Scientist: The surface this antibody covers is a patch of strands and neighbouring loops on a carboxypeptidase regulatory-like domain-containing protein from Pirellulaceae. The binder is an Fv, with heavy and light chains each numbered sequentially.

The target sequence: MKTVIPSWIVPALLLLGLTGCGSGNSGTVSGTLTVDGEPSGGYFVYFEPTDGNAEAVGGAVADGSYSLTYGRGSTQIPVGEYRVYVTPTDLIDNVPMPKVKVEADYLNRDKTTLVKKVEAGTNVIDLEIPSRKGK

The starting antibody: VH: QVQLVQSGSELKKPGASVKVSCKASGYTFTDSIMNWVRQAPGQGLEWMGWIKILARYRTYAQGFTGRFVFSLDTSVSTAYLQISSLKAEDTAVYYCARATKVKISERQYYYIMDVWGQGTTVTVSS VL: DIQMTQSPSTLSASVGDRVTITCRASQSISTYLAWYQQKPGKAPKLLIYKASSLQSGVPSRFSGSGSGTEFTLTISSLQPDDFATYYCQQSLLGIYTFGQGTKLEIK

This is the structural model for those sequences.
């Protein structure tokens, strides 16, 4: 019987520890964005640490799904607590702006009530945001 | 009037660090994106990346993901480029450039670099 | 990565000449192309954006055309102030790439 698990798989897991600085102190983050329960594109999601001045982490929302990266291309997000807010994307010329506006506090880094915890390993963090009420 | 004023020329030795400043005036600093562009002596322009100032979200061009760091002090409307572990090939003029979005349709925009700093010469030699 | 190739690398011309500089992209960039002028010791100056739109304050003798992968900067009648290096730059998807430059010299 052929051994299908090569011995070097463990070194690949160790790369996560090296990039996390302090081994096991980082994770990946992905999830969905829904506005009043419906998937929403055309937003950019930001995660900002609640107790630090660390580099902001973010990702564009495509078909209601997002994944976080550092701007350096790393998918390893430090463990911790994050304030989460969104903006209409204008970083990609070909991405249409969102059709549904979200409640204004969720556009504001200082007013958002979304707080999410990133843990080591794989994080699936779904975001539910209310739409802006009619005037 | 919109203006970007950069810090003065630097002469450094290999292995040192440098921090170039770019002070903005005449517009709302946090509503913009700041680009950094490198030009080695006798060479063309090379885009290094940008920072979206309000979000403090950074994008680095390939080749600039290591020793190069963009940072901000919004209290003084200033962007910074820091280069660590300087090498001789880091000798160049470094420009900051503001990106301004231009509306192309009702729901589409793109960014152009319309205002540039005067450049900061960094020389790295033994 | 999108590669931008300019031609020619150097161009000699006289005042009053019509000159054309070409920029080619390695893949389609629609109209997301800009042209810059740079004089020695100076920062680049934006001339044209969105392939053909003239930036405010730029003389009308400058024009741009093209879409997709091939773009042209034209100066209809050279003036002494136009001797400089010219760069194209693509901006598709918020990632920027400059061409290598075209130096326009006095013949």

Colleague: Structures and outcomes alike are computer predictions, with no lab measurement behind them. Each round is built on the best design so far and compared with it.

Scientist: What happens with heavy Lys52 to Tyr in CDR-H2 and heavy Tyr111 to Gly in CDR-H3?

Colleague: The modelled interaction gets much weaker. Heavy Lys52 originally hydrogen-bonds to target Tyr46 and rests against target Leu91, while heavy Tyr111 hydrogen-bonds to target Asp90. The variant has no reliable placement. Losing a positive charge and an aromatic ring near an acidic loop could both hurt, but their effects cannot be separated.

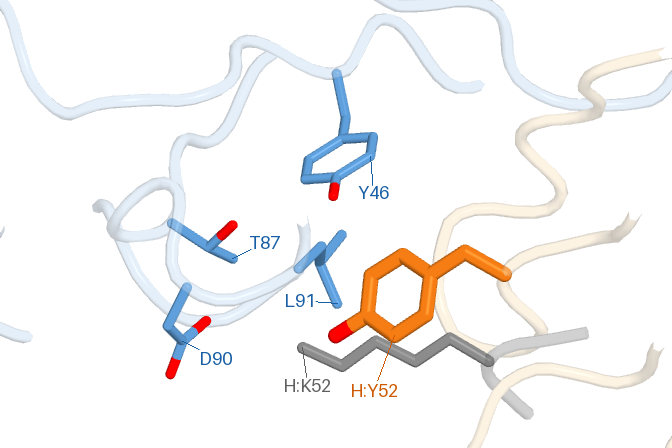
Heavy Lys52 to Tyr near target Tyr46, Asp90 and Leu91, with the old side chain gray, the new one orange and target residues blue. Dashes in these pictures mark polar contacts in a single prediction; the text follows the consensus of the predictions, so the two can differ.

Scientist: And light Tyr32 to Asn, in CDR-L1?

Colleague: Predicted affinity is essentially unchanged. The hydrogen bond to target Asn94 gives way to contact with target Asp93, which also gains a salt bridge from light Lys50. These may offset each other. The starting design stays.

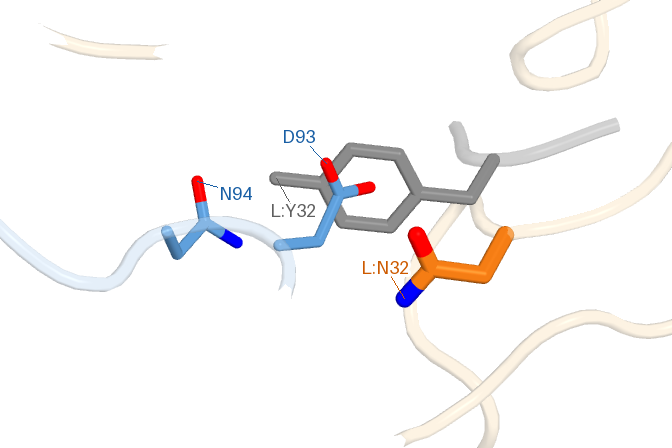
Light Tyr32 to Asn beside target Asp93 and Asn94.

Scientist: How about heavy Tyr57 to Asn, Gln108 to Ser and Tyr109 to Phe, with light Tyr32 to Gly?

Colleague: That set is expected to reduce affinity greatly. Heavy Tyr57, in CDR-H2, lies across target Phe44, Tyr46, Val57 and Gly58. In CDR-H3, heavy Gln108 grazes target Asn94 and heavy Tyr109 leans on target Met97. No dependable complex emerges afterward. Asparagine seems a poor cover for that hydrophobic strand surface, though the other mutations may contribute.

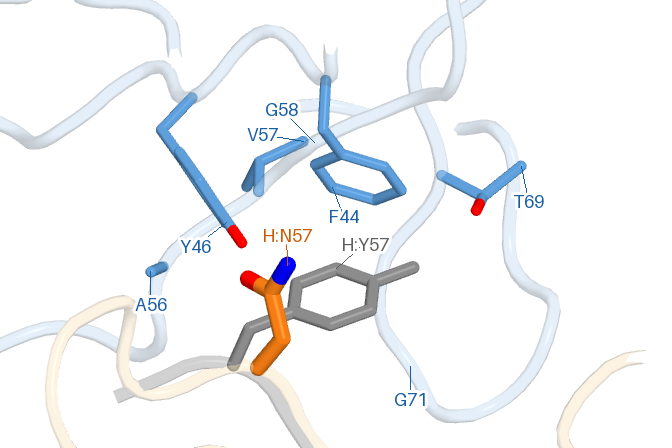
Heavy Tyr57 to Asn, overlaid on the earlier pose, with target Phe44, Tyr46, Val57 and Gly58.

Scientist: What about heavy Tyr57 to Gly with light Tyr32 to Gln?

Colleague: The modelled interaction is far weaker, and the antibody's position becomes uncertain. Glycine leaves no side chain to cover the target strands. Since light position 32 tolerates asparagine, I suspect the missing heavy-chain ring, but this pair does not isolate it.

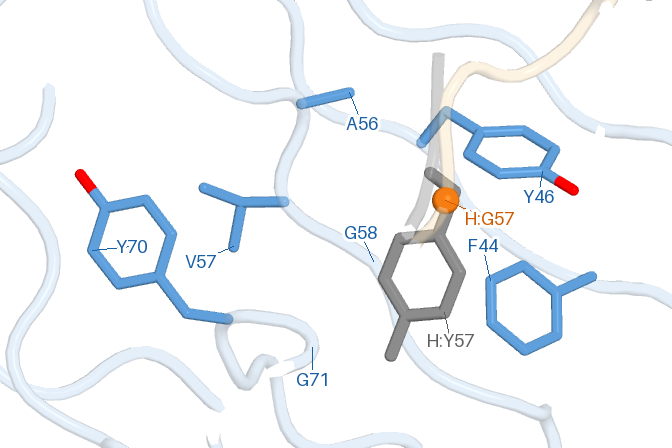
Heavy Tyr57 to Gly, overlaid on the earlier pose, with target Phe44, Tyr46, Val57 and Gly58.

Scientist: Heavy Ala55 to Ile, in CDR-H2?

Colleague: It is expected to reduce affinity. The alanine sits against target Tyr46, and with isoleucine the model cannot settle on an arrangement. A larger, branched side chain may crowd this spot or disturb the loop.

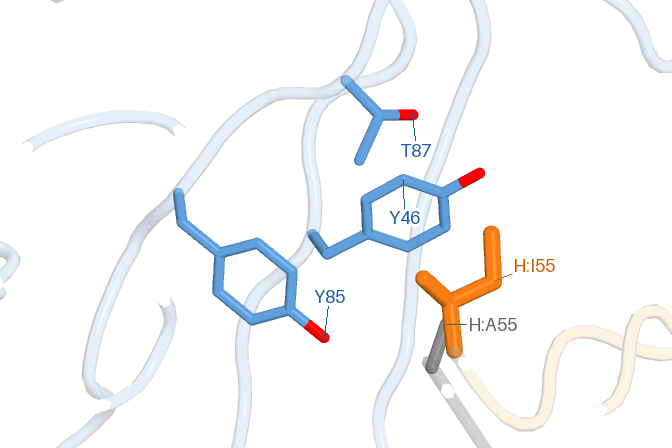
Heavy Ala55 to Ile near target Tyr46, Tyr85 and Thr87.

Scientist: What does light Gly94 to Asp do in CDR-L3?

Colleague: The modelled interaction gets weaker, with no trustworthy pose. The glycine has no lasting contact with the target, so contacts do not explain this. The loop may need its flexibility, or the added negative charge may be unwelcome near target Asp93.

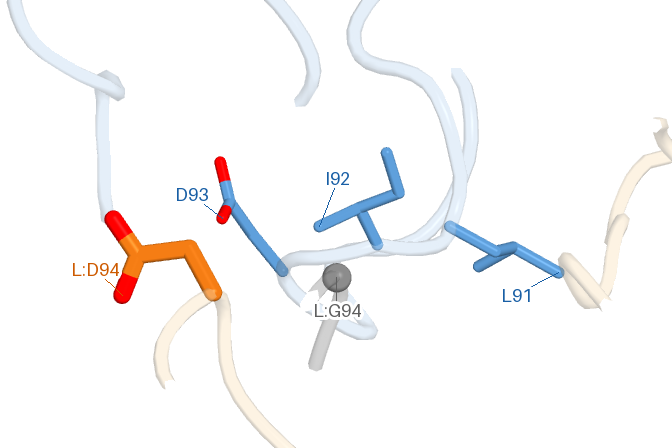
Light Gly94 to Asp near target Leu91, Ile92 and Asp93.

Scientist: And heavy Arg56 to Ala, in CDR-H2?

Colleague: Expected affinity falls. The arginine lies close to target Arg109, so removing it should relieve repulsion, yet the docking becomes uncertain. The contacts offer no explanation. The starting antibody is still the best design so far.

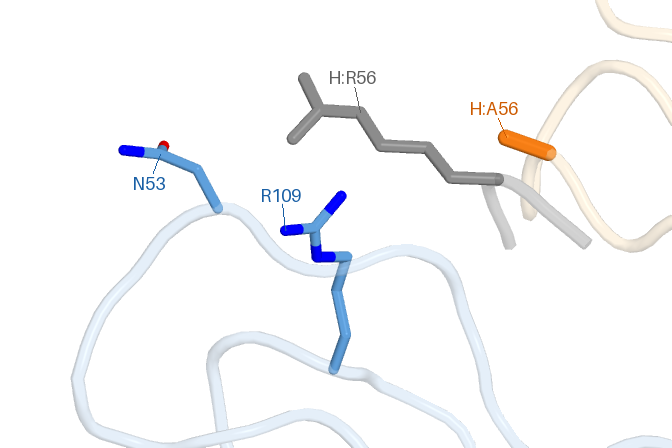
Heavy Arg56 to Ala near target Asn53 and Arg109.

Scientist: How does heavy Tyr57 to Phe fare with light Ser91 to Asn, Leu92 to Tyr and Leu93 to Asn in CDR-L3?

Colleague: The modelled interaction gets stronger, and all four carry forward. Heavy Phe57 keeps the ring's strand contacts and adds target Ala56. Light Tyr92 nestles against target Asn94, which leucine only brushed, while light positions 91 and 93 lose their faint contacts. Heavy Lys52 and Tyr111 also gain contacts with target Asp90. Better packing is a plausible cause, but no single mutation can take the credit.

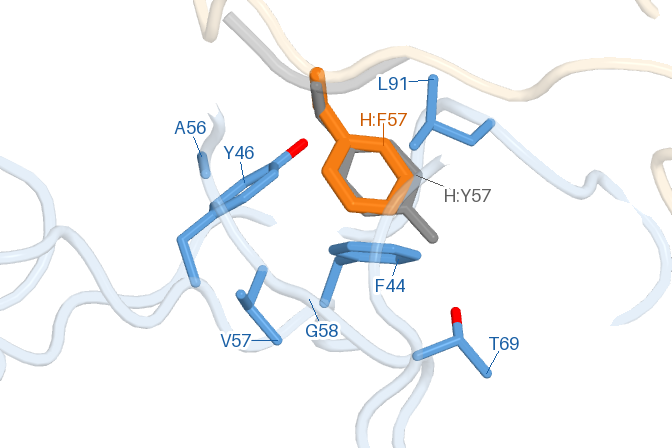
Heavy Tyr57 to Phe with target Phe44, Tyr46, Ala56, Val57 and Gly58.

Scientist: From there, heavy Phe57 to Thr?

Colleague: This is expected to reduce affinity sharply, and no convincing pose remains. Threonine is probably too small to span the strands that phenylalanine covers. This lone mutation agrees with the asparagine and glycine rounds in suggesting that the position needs a broad ring.

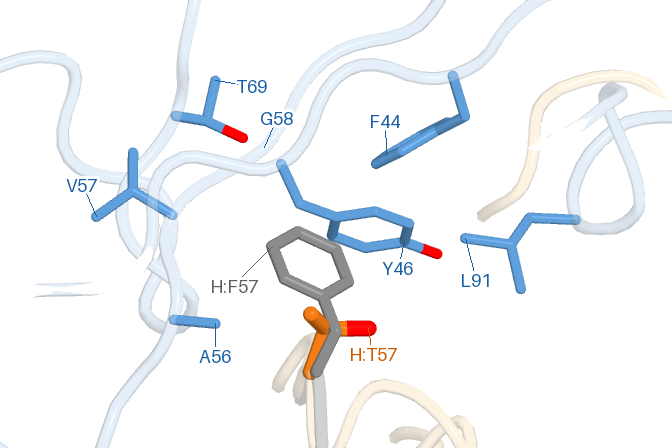
Heavy Phe57 to Thr, overlaid on the earlier pose, with target Phe44, Tyr46, Val57 and Gly58.

Scientist: What about heavy Tyr111 to Arg?

Colleague: It is expected to enhance affinity, giving a new best design so far. Tyrosine touches target Asp90 and Leu91 and hydrogen-bonds to the backbone of that aspartate. Arginine keeps the bond and gives up the leucine contact, but adds a salt bridge to target Asp90 and a backbone hydrogen bond with target Asp93. Light Asn91 now bonds to target Asp93 too. A long, positive side chain appears to suit this acidic loop.

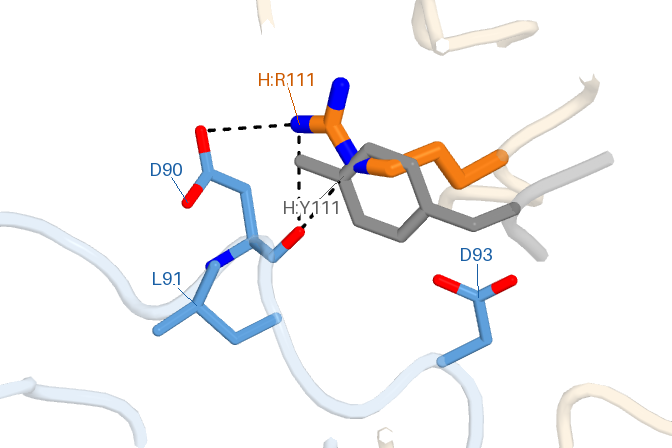
Heavy Tyr111 to Arg beside target Asp90, Leu91 and Asp93.

Scientist: Heavy Leu54 to Tyr in CDR-H2, together with heavy Tyr109 to Trp?

Colleague: The modelled interaction stays about level, so neither is kept. Heavy Tyr54 retains the backbone hydrogen bond to target Arg109, adds another, and lies against that residue and target Tyr85. Heavy Trp109 meets target Met97 as the tyrosine does. Extra contacts evidently need not raise predicted affinity.

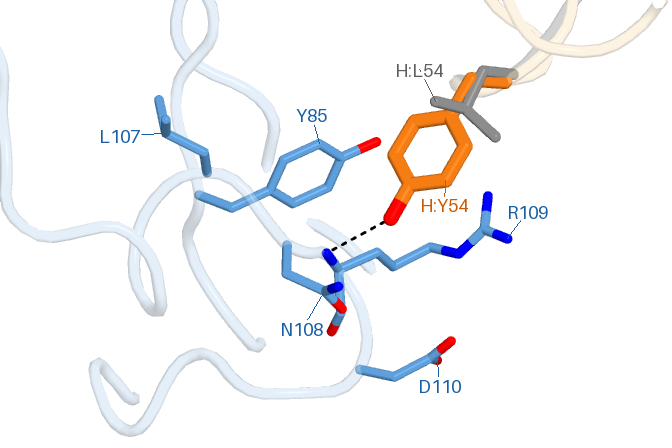
Heavy Leu54 to Tyr near target Tyr85 and Arg109.

Scientist: And heavy Arg107 to His with heavy Arg111 to Asp, both in CDR-H3?

Colleague: The modelled interaction weakens drastically. Heavy Arg107 normally hydrogen-bonds to the backbone of target Met97 and lies along that residue and target Lys99, despite the lysine's like charge. The variant cannot be placed with confidence. Aspartate at heavy position 111 would face target Asp90, probably replacing attraction with repulsion, but either mutation could be responsible.

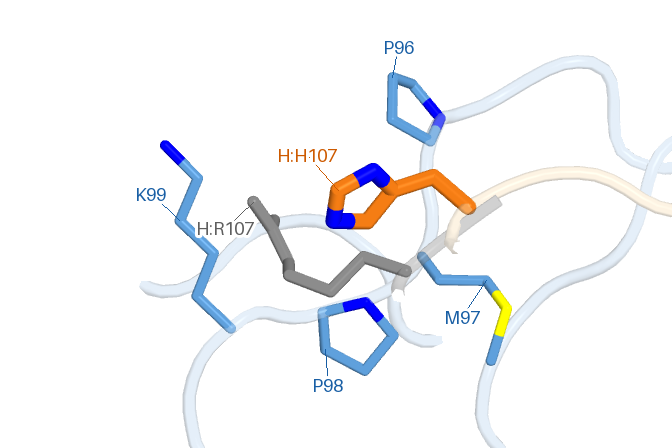
Heavy Arg107 to His near target Pro96, Met97, Pro98 and Lys99.

Scientist: What does heavy Arg107 to His do alone?

Colleague: Even alone, it is expected to reduce affinity greatly. Histidine only skims target Met97, and the hydrogen bonds disappear. Farther away, heavy Lys52 loses its packing against target Leu91, as does heavy Thr65 against target Arg72. Arginine's reach and hydrogen bonding may steady the whole interface.

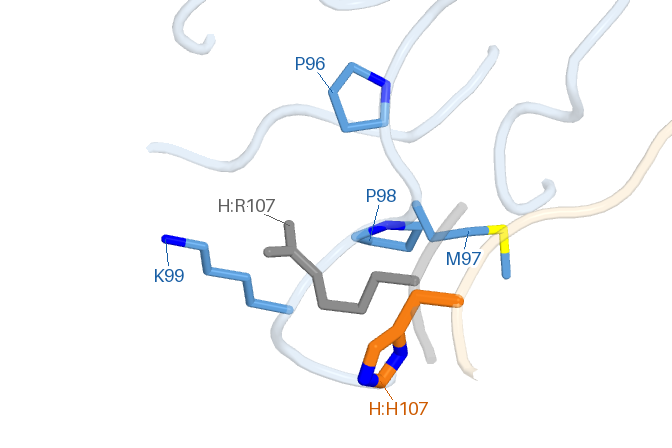
Heavy Arg107 to His beside target Met97 and Lys99.

Scientist: How about heavy Ala55 to Arg with heavy Arg107 to Phe?

Colleague: The modelled interaction gets far weaker, with no well-defined complex. Phenylalanine cannot supply arginine's side-chain hydrogen bond to target Met97, and arginine may be too bulky where alanine meets target Tyr46. Both readings fit earlier rounds, though neither is isolated here.

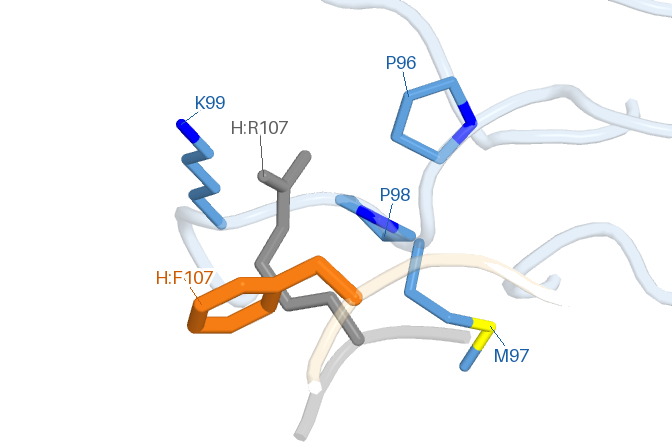
Heavy Arg107 to Phe near target Pro96, Met97, Pro98 and Lys99.

Scientist: And heavy Arg107 to Met and Tyr110 to Lys, plus light Tyr32 to Phe and Asn93 to Gln?

Colleague: Predicted affinity drops steeply. Heavy Met107 still touches target Met97, but without the hydrogen bonds. Light Phe32 loses tyrosine's hold on target Asp93 and Asn94, heavy Lys110 loses a faint contact with target Asp93, and light Gln93 brushes target Ile92 as before. Heavy Tyr109, heavy Arg111 and light Asn91 also shed contacts along this loop. Hydrophobic contact seems no substitute for polar bonds here, although the blame cannot be apportioned.

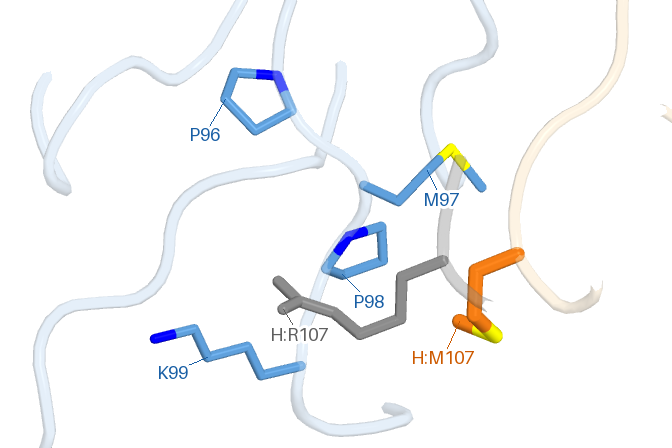
Heavy Arg107 to Met beside target Met97 and Lys99.

Scientist: What about heavy Ile33 to Thr in CDR-H1, with heavy Ala55 to Pro?

Colleague: The pair is expected to enhance affinity, and both are kept. Heavy Thr33 grazes only target Leu91, where isoleucine also reached target Asp90. Heavy Pro55 extends alanine's contact with target Tyr46 to target Tyr85 and Thr87. Heavy Phe57 gains target Tyr70, and heavy Tyr60 hydrogen-bonds to target Gly71 and Arg72, while the bonds from heavy Lys52 to target Tyr46 and heavy Leu54 to target Arg109 disappear. Proline's compact ring may fit and shape the loop in a way isoleucine cannot, though the threonine may also matter.

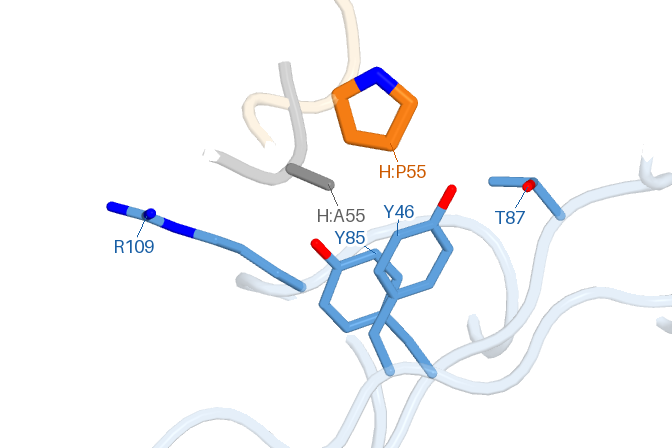
Heavy Ala55 to Pro with target Tyr46, Tyr85, Thr87 and Arg109.

Scientist: Which design is best overall?

Colleague: That one, with a confidently predicted interface and a far stronger modelled interaction than the start. It carries heavy Thr33, Pro55, Phe57 and Arg111, and light Asn91, Tyr92 and Asn93.

Its sequence: VH: QVQLVQSGSELKKPGASVKVSCKASGYTFTDSTMNWVRQAPGQGLEWMGWIKILPRFRTYAQGFTGRFVFSLDTSVSTAYLQISSLKAEDTAVYYCARATKVKISERQYYRIMDVWGQGTTVTVSS VL: DIQMTQSPSTLSASVGDRVTITCRASQSISTYLAWYQQKPGKAPKLLIYKASSLQSGVPSRFSGSGSGTEFTLTISSLQPDDFATYYCQQNYNGIYTFGQGTKLEIK

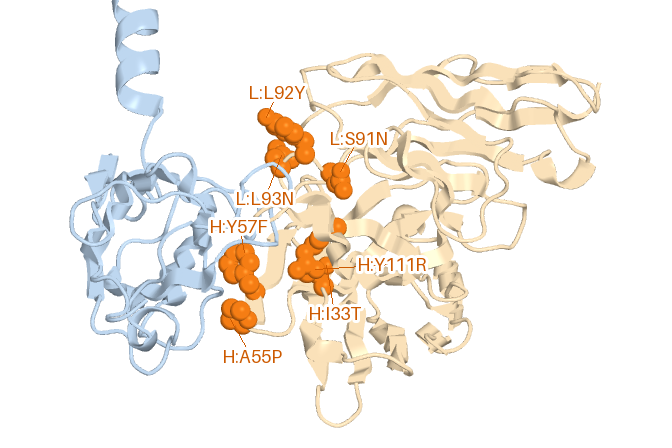
The whole final complex, with the target pale blue, the antibody pale orange and side chains that differ from the start as orange spheres.

Scientist: So what does this target want from a binder?

Colleague: The predictions favor an aromatic ring at heavy position 57, over target Phe44, Tyr46, Val57 and Gly58, and a compact residue at heavy position 55, against target Tyr46. Around target Asp90 they favor positive side chains: heavy Lys52, Lys101 and Arg111 all form salt bridges there, though only the arginine's benefit is isolated. Heavy position 107 does best with arginine, bonded to the backbone of target Met97. Light Tyr32, Asn91 and Tyr92 offer hydrogen bonds to target Asp93 and Asn94, and the heavy framework holds target Arg72.

The predictions argue against small residues at heavy position 57, bulky ones at heavy position 55, replacing heavy Arg107, and probably negative charges near the target's acidic loop. They also caution against removing an arginine merely because a like charge sits nearby.